# Substitutions in a minibinder against a Pseudomonas YHS domain protein

A phenylalanine closes the chain of the target, a YHS domain-containing protein from Pseudomonas. Its ring lies at one edge of the binding site, just beyond a helix bearing lysines and leucines, while a short helix-and-loop segment forms the other side.

Target sequence: MSRTHTLLRTAQVLLVGAFLFCSQVQAATPAIGGYSPVSYFTKNKAELGSEKFQAEYKDQTYYLTSPEQVALFNGNPAHYVPHYGAFCAFSLTEGKKMAIDPTNFKVVGSMLLLFHKSAELDGRSKWNQSGDQQALLKKADAGFKLLEF

Starting design, a 68-residue minibinder: SEKEIIMRMIRQNMARGPRKEAQIERDYERHARELGEEEGERLYQRDMAEAERQYPETMRELLELLAA

The two are predicted to dock like this:
Amino acid sequence: MSRTHTLLRTAQVLLVGAFLFCSQVQAATPAIGGYSPVSYFTKNKAELGSEKFQAEYKDQTYYLTSPEQVALFNGNPAHYVPHYGAFCAFSLTEGKKMAIDPTNFKVVGSMLLLFHKSAELDGRSKWNQSGDQQALLKKADAGFKLLEF
Amino acid sequence: SEKEIIMRMIRQNMARGPRKEAQIERDYERHARELGEEEGERLYQRDMAEAERQYPETMRELLELLAA
């Protein structure tokens, strides 16, 4: 009731939108920098995929290394995608978002974790120094939910 | 310290409710304008229901971490 009355006040910003109706959609940037989400599990290594072997899941494009990996990914994409998306699992334990380095990873059970890496912080090293992985996972889960929008 | 980090996350969770509600209200204005009031209301209810589910769950998890 009151919501509809309150919501009518709009500033009229006309303008300009017609000016740049650019229909050029750039080629989609692949998730996780073009690294295969499958190779972490099958080869225990970070491996660049190829644009020749693509799959899509939840509006993200993933590059794979072969048709075989595309089949594996499409059979269970939720298994292969990073557990915390493109965010450093360690920084999530502190309620912070930091970009990942796709080469800085850890497979924990069935979960792929990715970490930040810079001269200032190696998230995987900090994660491994804790000594209590279950506590870190609980904190990272809470941080991920906290920052999800 | 670990407790200080958890307390900061609790404060972040307390602060995000109003910000999320404001975002959902802005999204409603846009959706109602672009898609019609009926679809805008449906999306508004979906977004509010998700927020109302997530906030208490996250708070409970953080309080458990603080108590451990």
């Amino acid at each position: 009731m009151s919501r509809t009355h309150t919501l009518l006040r709009t500033a009229q910003v006309l303008l300009v939108g017609a000016f740049l109706f650019c229909s050029q959609v750039q080629a989609a940037t692949p998730a996780i920098g073009g690294y295969s989400p499958v190779s972490y599990f099958t080869k225990n290594k970070a491996e660049l995929g190829s644009e020749k072997f693509q799959a899509e899941y939840k509006d993200q494009t993933y590059y794979l290394t072969s048709p075989e990996q595309v089949a594996l990914f499409n059979g269970n994409p939720a298994h292969y995608v990073p557990h915390y998306g493109a965010f450093c699992a360690f920084s999530l334990t502190e309620g912070k978002k930091m970009a990942i380095d796709p080469t800085n990873f850890k497979v924990v059970g069935s979960m792929l974790l990715l970490f930040h890496k810079s001269a200032e912080l190696d998230g995987r090293s900090k994660w491994n120094q804790s000594g209590d992985q279950q506590a870190l996972l609980k904190k990272a889960d809470a941080g991920f939910k906290l920052l999800e929008f | 310290s670990e407790k200080e980090i958890i307390m900061r996350m609790i404060r972040q969770n307390m602060a995000r409710g109003p910000r999320k509600e404001a975002q959902i209200e802005r999204d409603y204005e846009r959706h109602a304008r672009e898609l019609g009031e009926e679809e805008g209301e449906r999306l508004y209810q979906r977004d509010m229901a998700e927020a109302e589910r997530q906030y208490p769950e996250t708070m409970r998890e953080l309080l458990e971490l603080l108590a451990a």

The structures and binding effects described here were all computed, not measured. At the start, the binder's first helix ran past target Glu94, Gly95 and Leu146 toward Phe149, and its second lay along the target helix from Lys138 to Leu146. Each mutant was made from the running best and compared with it.

## Asparagine in place of Tyr28

With asparagine in place of Tyr28, the binder was predicted to bind about as well as before. Neither side chain at this first-helix position kept a steady hold on the target, which probably explains why the ring was dispensable. The starting design remained the running best.

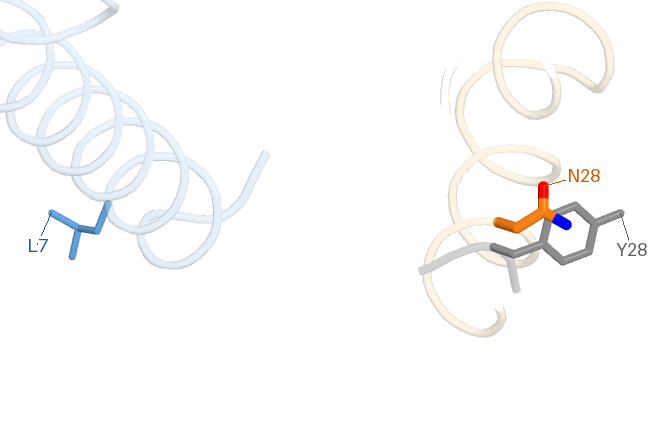
Asparagine (orange) in place of binder Tyr28 (gray), with target Leu7 (blue). These views use one predicted model apiece and draw its polar contacts as dashes; some don't hold up in repeat predictions, and the text doesn't count them.

## Tryptophan in place of Glu57

When tryptophan went in place of Glu57, predicted affinity fell sharply. The glutamate, on the second helix, had formed a salt bridge with target Lys145, and the mutant could not be placed reliably on the target. Either the lost charge or the bulky indole could have been responsible. Glu57 stayed.

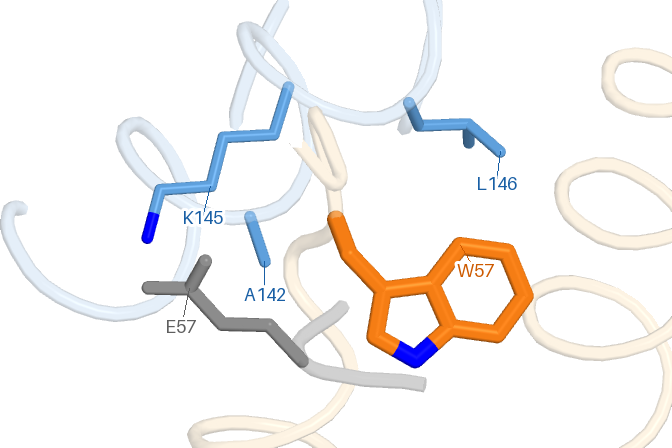
Tryptophan in place of Glu57, laid onto the earlier pose, with target Ala142, Lys145 and Leu146.

## Tyrosine in place of Gln12

Tyrosine in place of Gln12 likely made a far looser binder, according to the prediction. From the first helix, the glutamine had hydrogen-bonded to the backbone of target Gly95 while resting against Leu146. The mutant's binding mode was uncertain, but a rigid ring would plausibly struggle to do both jobs. Gln12 was retained.

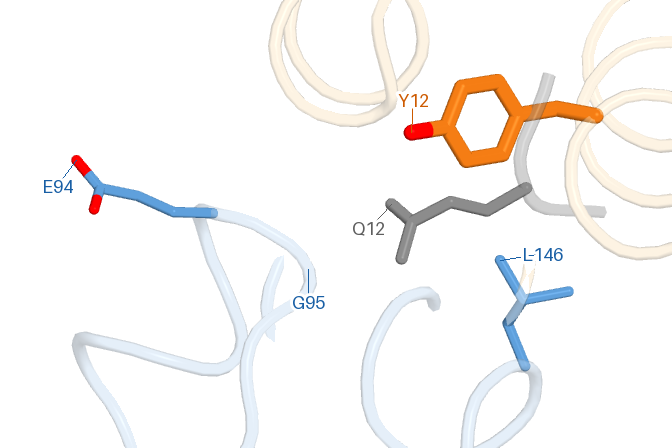
Tyrosine in place of Gln12, with target Glu94, Gly95 and Leu146.

## Phenylalanine in place of Arg16

Phenylalanine in place of Arg16 seemed, as modelled, strongly unfavorable to binding. This first-helix arginine had touched target Leu146 and hydrogen-bonded to the backbone of Lys145 and Leu146. Carbonyls near the end of a helix welcome such donors, and phenylalanine offers none. That may be why no dependable complex emerged, and the substitution was dropped.

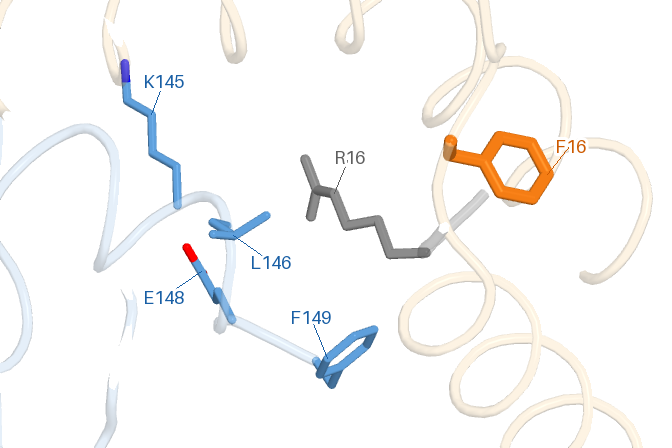
Phenylalanine in place of Arg16, laid onto the earlier pose, with target Lys145, Leu146, Glu148 and Phe149.

## Glutamate in place of Met7

Versus the running best, the mutant with glutamate in place of Met7 was predicted to be the stronger binder. Neither residue at this first-helix position touched the target consistently, although binder Glu2 now lay against target Lys139 as well as pairing with its charge. The contacts did not really explain the gain. This mutant became the running best.

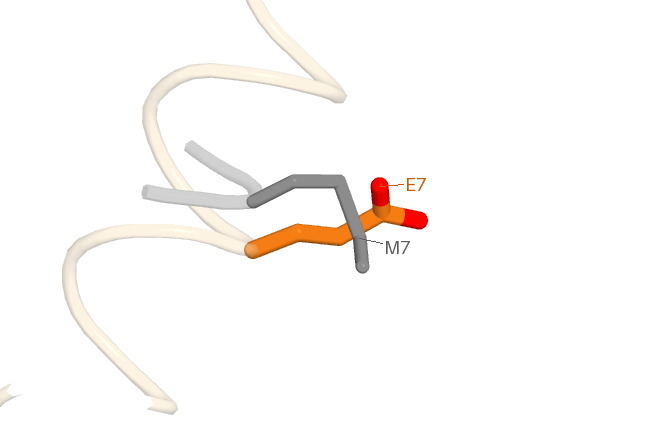
Glutamate in place of Met7, with no target residue close enough to be drawn.

## Isoleucine in place of Thr58

With isoleucine in place of Thr58, the binder was expected to bind less well. The threonine, on the second helix, had touched target Leu146, and isoleucine reached Lys145 too. Binder Arg16 and Gln54 gained contact with target Phe149, but Glu50 lost it, and Gln54 gave up its hydrogen bond to the Lys145 backbone. The larger side chain may have fitted less comfortably despite its added reach. Thr58 stayed.

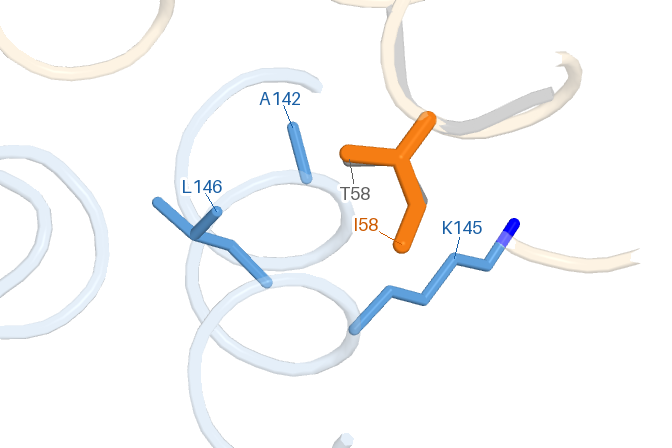
Isoleucine in place of Thr58, with target Ala142, Lys145 and Leu146.

## Tyrosine in place of Glu2

Putting tyrosine in place of Glu2 sent computed affinity steeply down. At the start of the first helix, the glutamate had leaned on target Lys139 and formed a salt bridge with it. The mutant had no trustworthy placement, suggesting that this charge pair helped to secure one end of the interface. Glu2 was kept.

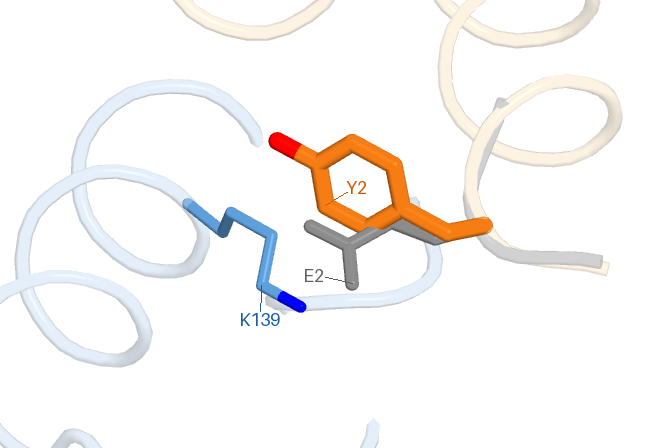
Tyrosine in place of Glu2, with target Lys139.

## Methionine in place of Ile5

Methionine in place of Ile5 gave a much looser binder in the modelling. The isoleucine, on the first helix, had sat against target Glu94, and without it the position of the binder became doubtful. Both residues are hydrophobic, so a compact, branched shape perhaps mattered, though one contact hardly explained so large a loss. Ile5 remained.

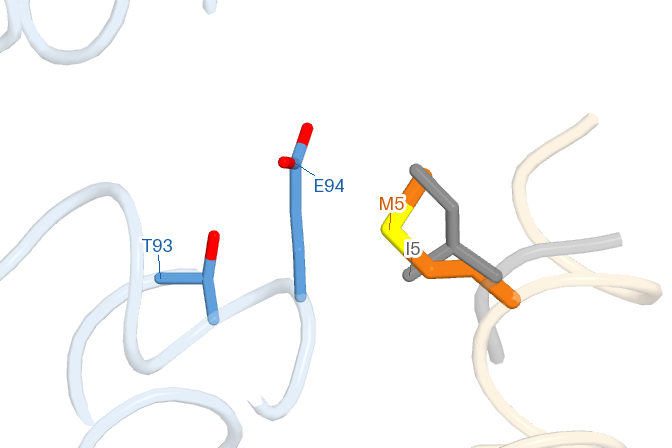
Methionine in place of Ile5, with target Thr93 and Glu94.

## Arginine in place of Glu57

Arginine in place of Glu57 appeared highly unfavorable to predicted binding. It put a positive charge where the salt bridge to target Lys145 had been, and no reliable complex was obtained. Repulsion may have contributed, but the missing carboxylate was what this mutant shared with the tryptophan one. It was set aside.

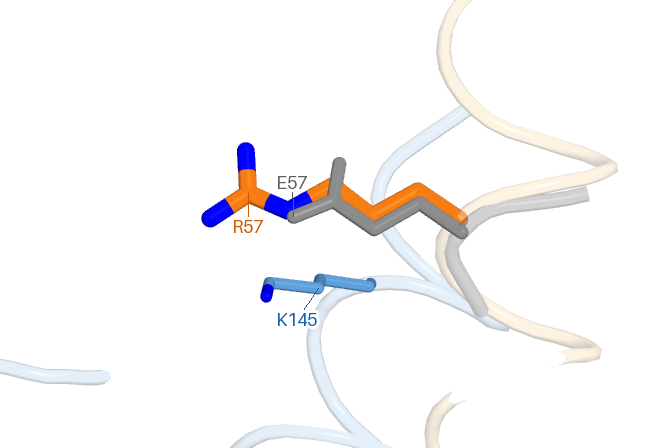
Arginine in place of Glu57, with target Lys145.

## Glycine in place of Glu57

Against the running best, the mutant with glycine in place of Glu57 was computed to be much the weaker binder. Its placement was again uncertain. Glycine can destabilize a helix, but it adds neither bulk nor positive charge, so loss of the salt bridge to target Lys145 was the simplest explanation for all three replacements. Glu57 was retained.

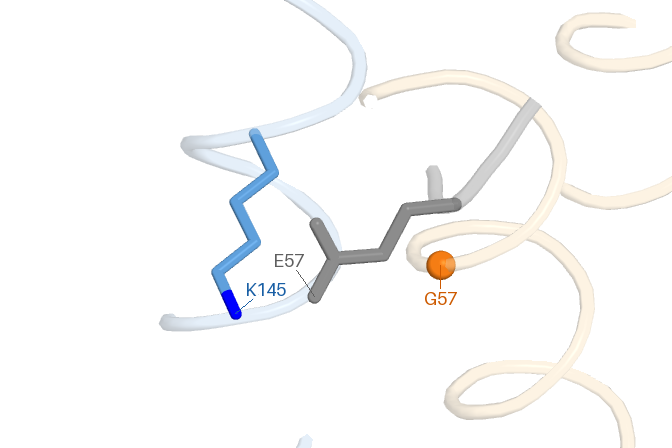
Glycine in place of Glu57, with target Lys145.

## Leucine in place of Arg16

With leucine in place of Arg16, the binder was predicted to bind far worse. In the running best, the arginine had touched target Leu146 and hydrogen-bonded to the backbone of Lys145, Leu146 and Phe149. Leucine touched Leu146 and Phe149 but could not make those bonds. The binder shifted, its Glu50 leaving Phe149 and its Gln54 losing the bond to the Lys145 backbone. As with phenylalanine, a nonpolar residue seemed a poor substitute for a long, polar one, and Arg16 stayed.

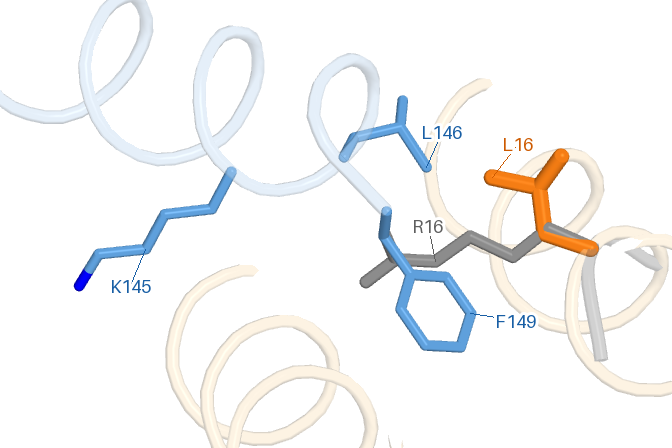
Leucine in place of Arg16, with target Lys145, Leu146 and Phe149.

## Methionine in place of Glu61

When methionine went in place of Glu61, predicted affinity rose. This second-helix glutamate had touched target Lys145 and formed a salt bridge with it, whereas methionine stretched across Asp141, Ala142 and Lys145. Binder Thr58 also gained contact with Lys145, while Gln54 lost its bond to that residue's backbone.

Broader coverage of the target helix presumably outweighed the lost polar interactions. Removing an acid near target Asp141 may also have helped, with binder Glu57 still available to the lysine. Met61 joined Glu7 in the running best.

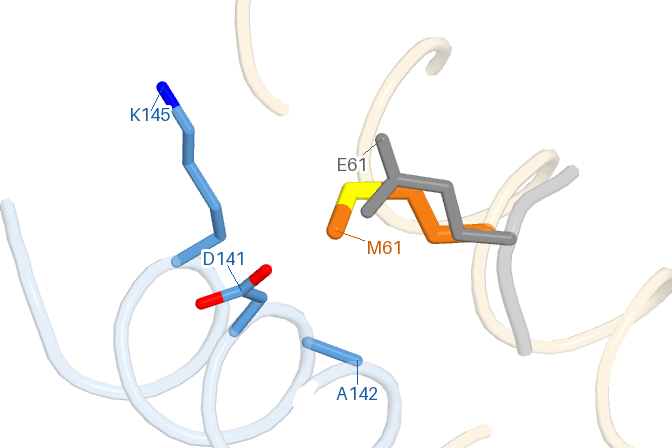
Methionine in place of Glu61, with target Asp141, Ala142 and Lys145.

## Isoleucine in place of Thr58, alongside Met61

Isoleucine in place of Thr58, now in the Met61 background, made for a looser binder by prediction. Threonine already touched target Lys145 and Leu146, so isoleucine found no new partner, and binder Arg16 lost its hydrogen bond to the Lys145 backbone. In both backgrounds a bond to that backbone had gone, hinting that the extra bulk disturbed the local fit. Threonine was kept.

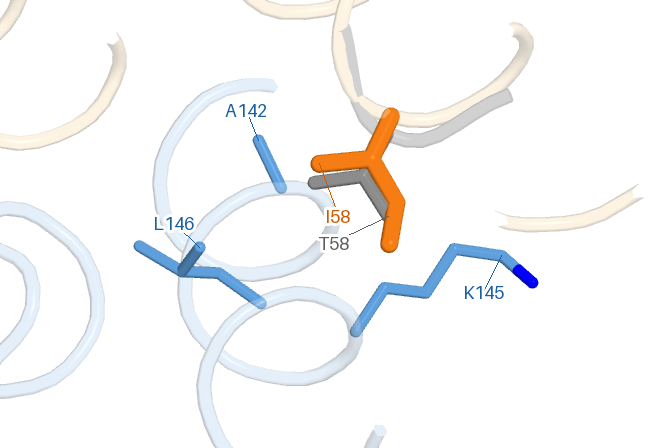
Isoleucine in place of Thr58, with target Ala142, Lys145 and Leu146.

## Leucine in place of Asn13

Leucine in place of Asn13 seemed strongly favorable to modelled binding. The asparagine, on the first helix, had touched only target Leu146, while leucine met both Leu146 and Phe149. Binder Arg16 moved from Leu146 to Leu147 and Phe149, giving up its bond to the Lys145 backbone, and Glu50 left Phe149.

The likely benefit was a hydrocarbon side chain, instead of a polar amide, against two hydrophobic target residues. Evidently the lost hydrogen bond was not indispensable. Leu13 was carried forward with Glu7 and Met61.

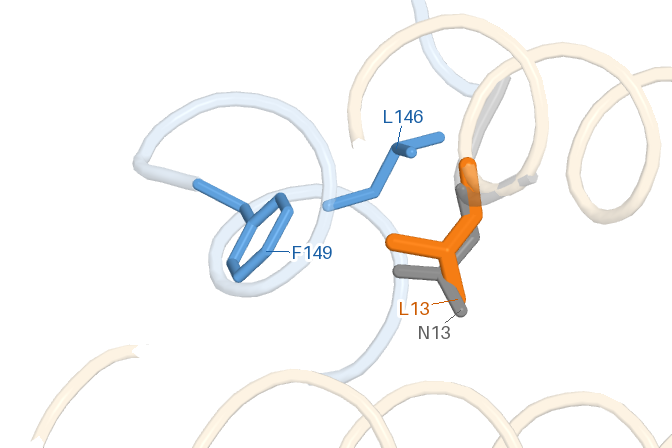
Leucine in place of Asn13, the old binder laid onto the new pose, with target Leu146 and Phe149.

## Tyrosine in place of Leu65

Compared with the running best, the mutant with tyrosine in place of Leu65 was predicted to be by far the weaker binder. Near the end of the second helix, leucine had rested against target Lys138 and Lys139, whose aliphatic stems can serve as a hydrophobic surface. Tyrosine kept only Lys139 and the binder shifted, suggesting that the ring fitted poorly. Leu65 stayed.

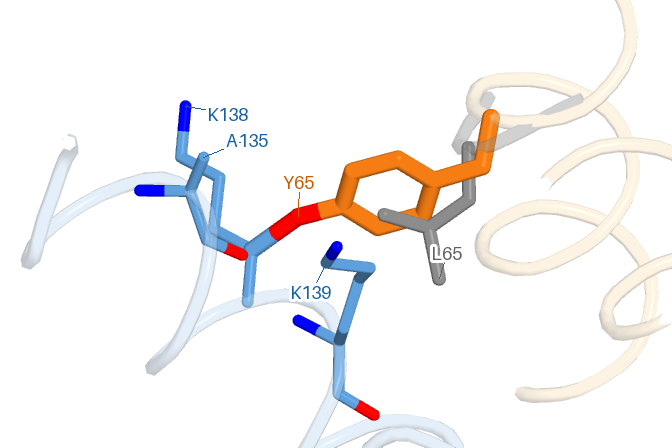
Tyrosine in place of Leu65, the old binder laid onto the new pose, with target Ala135, Lys138 and Lys139.

## Threonine in place of Glu25

With threonine in place of Glu25, the binder was expected to bind much as before. Neither residue at this first-helix position made lasting contact with the target, so there was probably little to gain or lose. The running best was unchanged.

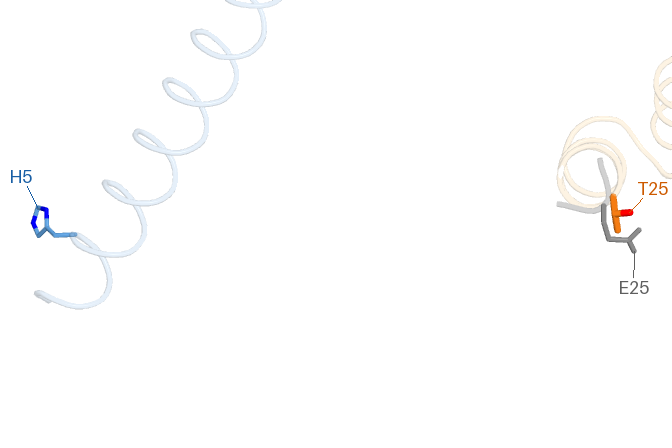
Threonine in place of Glu25, with target His5.

## The resulting design

The best design overall carried glutamate in place of Met7, leucine in place of Asn13 and methionine in place of Glu61. It was predicted to bind far better than the start, and its interface was modelled with confidence.

Final sequence: SEKEIIERMIRQLMARGPRKEAQIERDYERHARELGEEEGERLYQRDMAEAERQYPETMRMLLELLAA

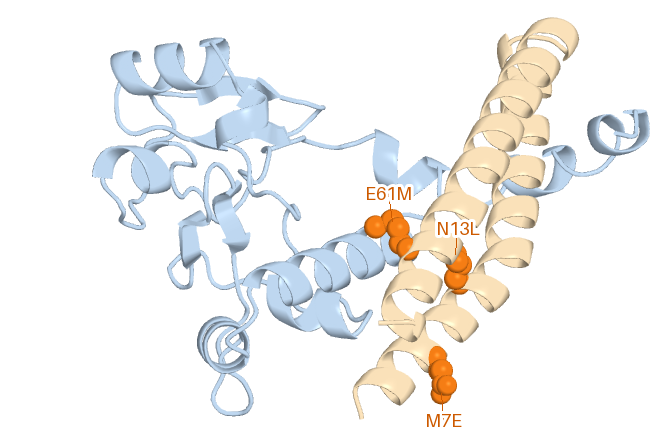
The whole final complex, with the target pale blue, the binder pale orange and the side chains that differ from the start as orange spheres.

## What this target wants from a binder

The predictions favored aliphatic side chains along the target's last helix and tail: binder Leu13 against Leu146 and Phe149, Met61 across Asp141, Ala142 and Lys145, and Leu65 on Lys138 and Lys139. Binder Met9 and Leu62 also lined the interface, and Lys20, Ala51, Gln54 and Tyr55 helped surround target Phe149, though none of these was varied.

Elsewhere in the binder, the predictions favored an acid at position 2 for target Lys139, branched isoleucine at 5 against Glu94, glutamine at 12 for the Gly95 backbone, and a small threonine at 58. Arg16 and Glu57 were also preferred to every replacement tried, although those comparisons came earlier in the run, and neither Arg16's hydrogen bonds nor Glu57's salt bridge appeared in the final interface. Away from the target, glutamate was favored at 7 for no clear reason, while the substitutions at 25 and 28 made little difference.

The predictions argued against aromatic rings at binder positions 2, 12, 16, 57 and 65, and against adding hydrophobic bulk indiscriminately. It appeared to pay at 13 and 61, where the new side chain extended onto Phe149 or Ala142, but not at 16 or 58.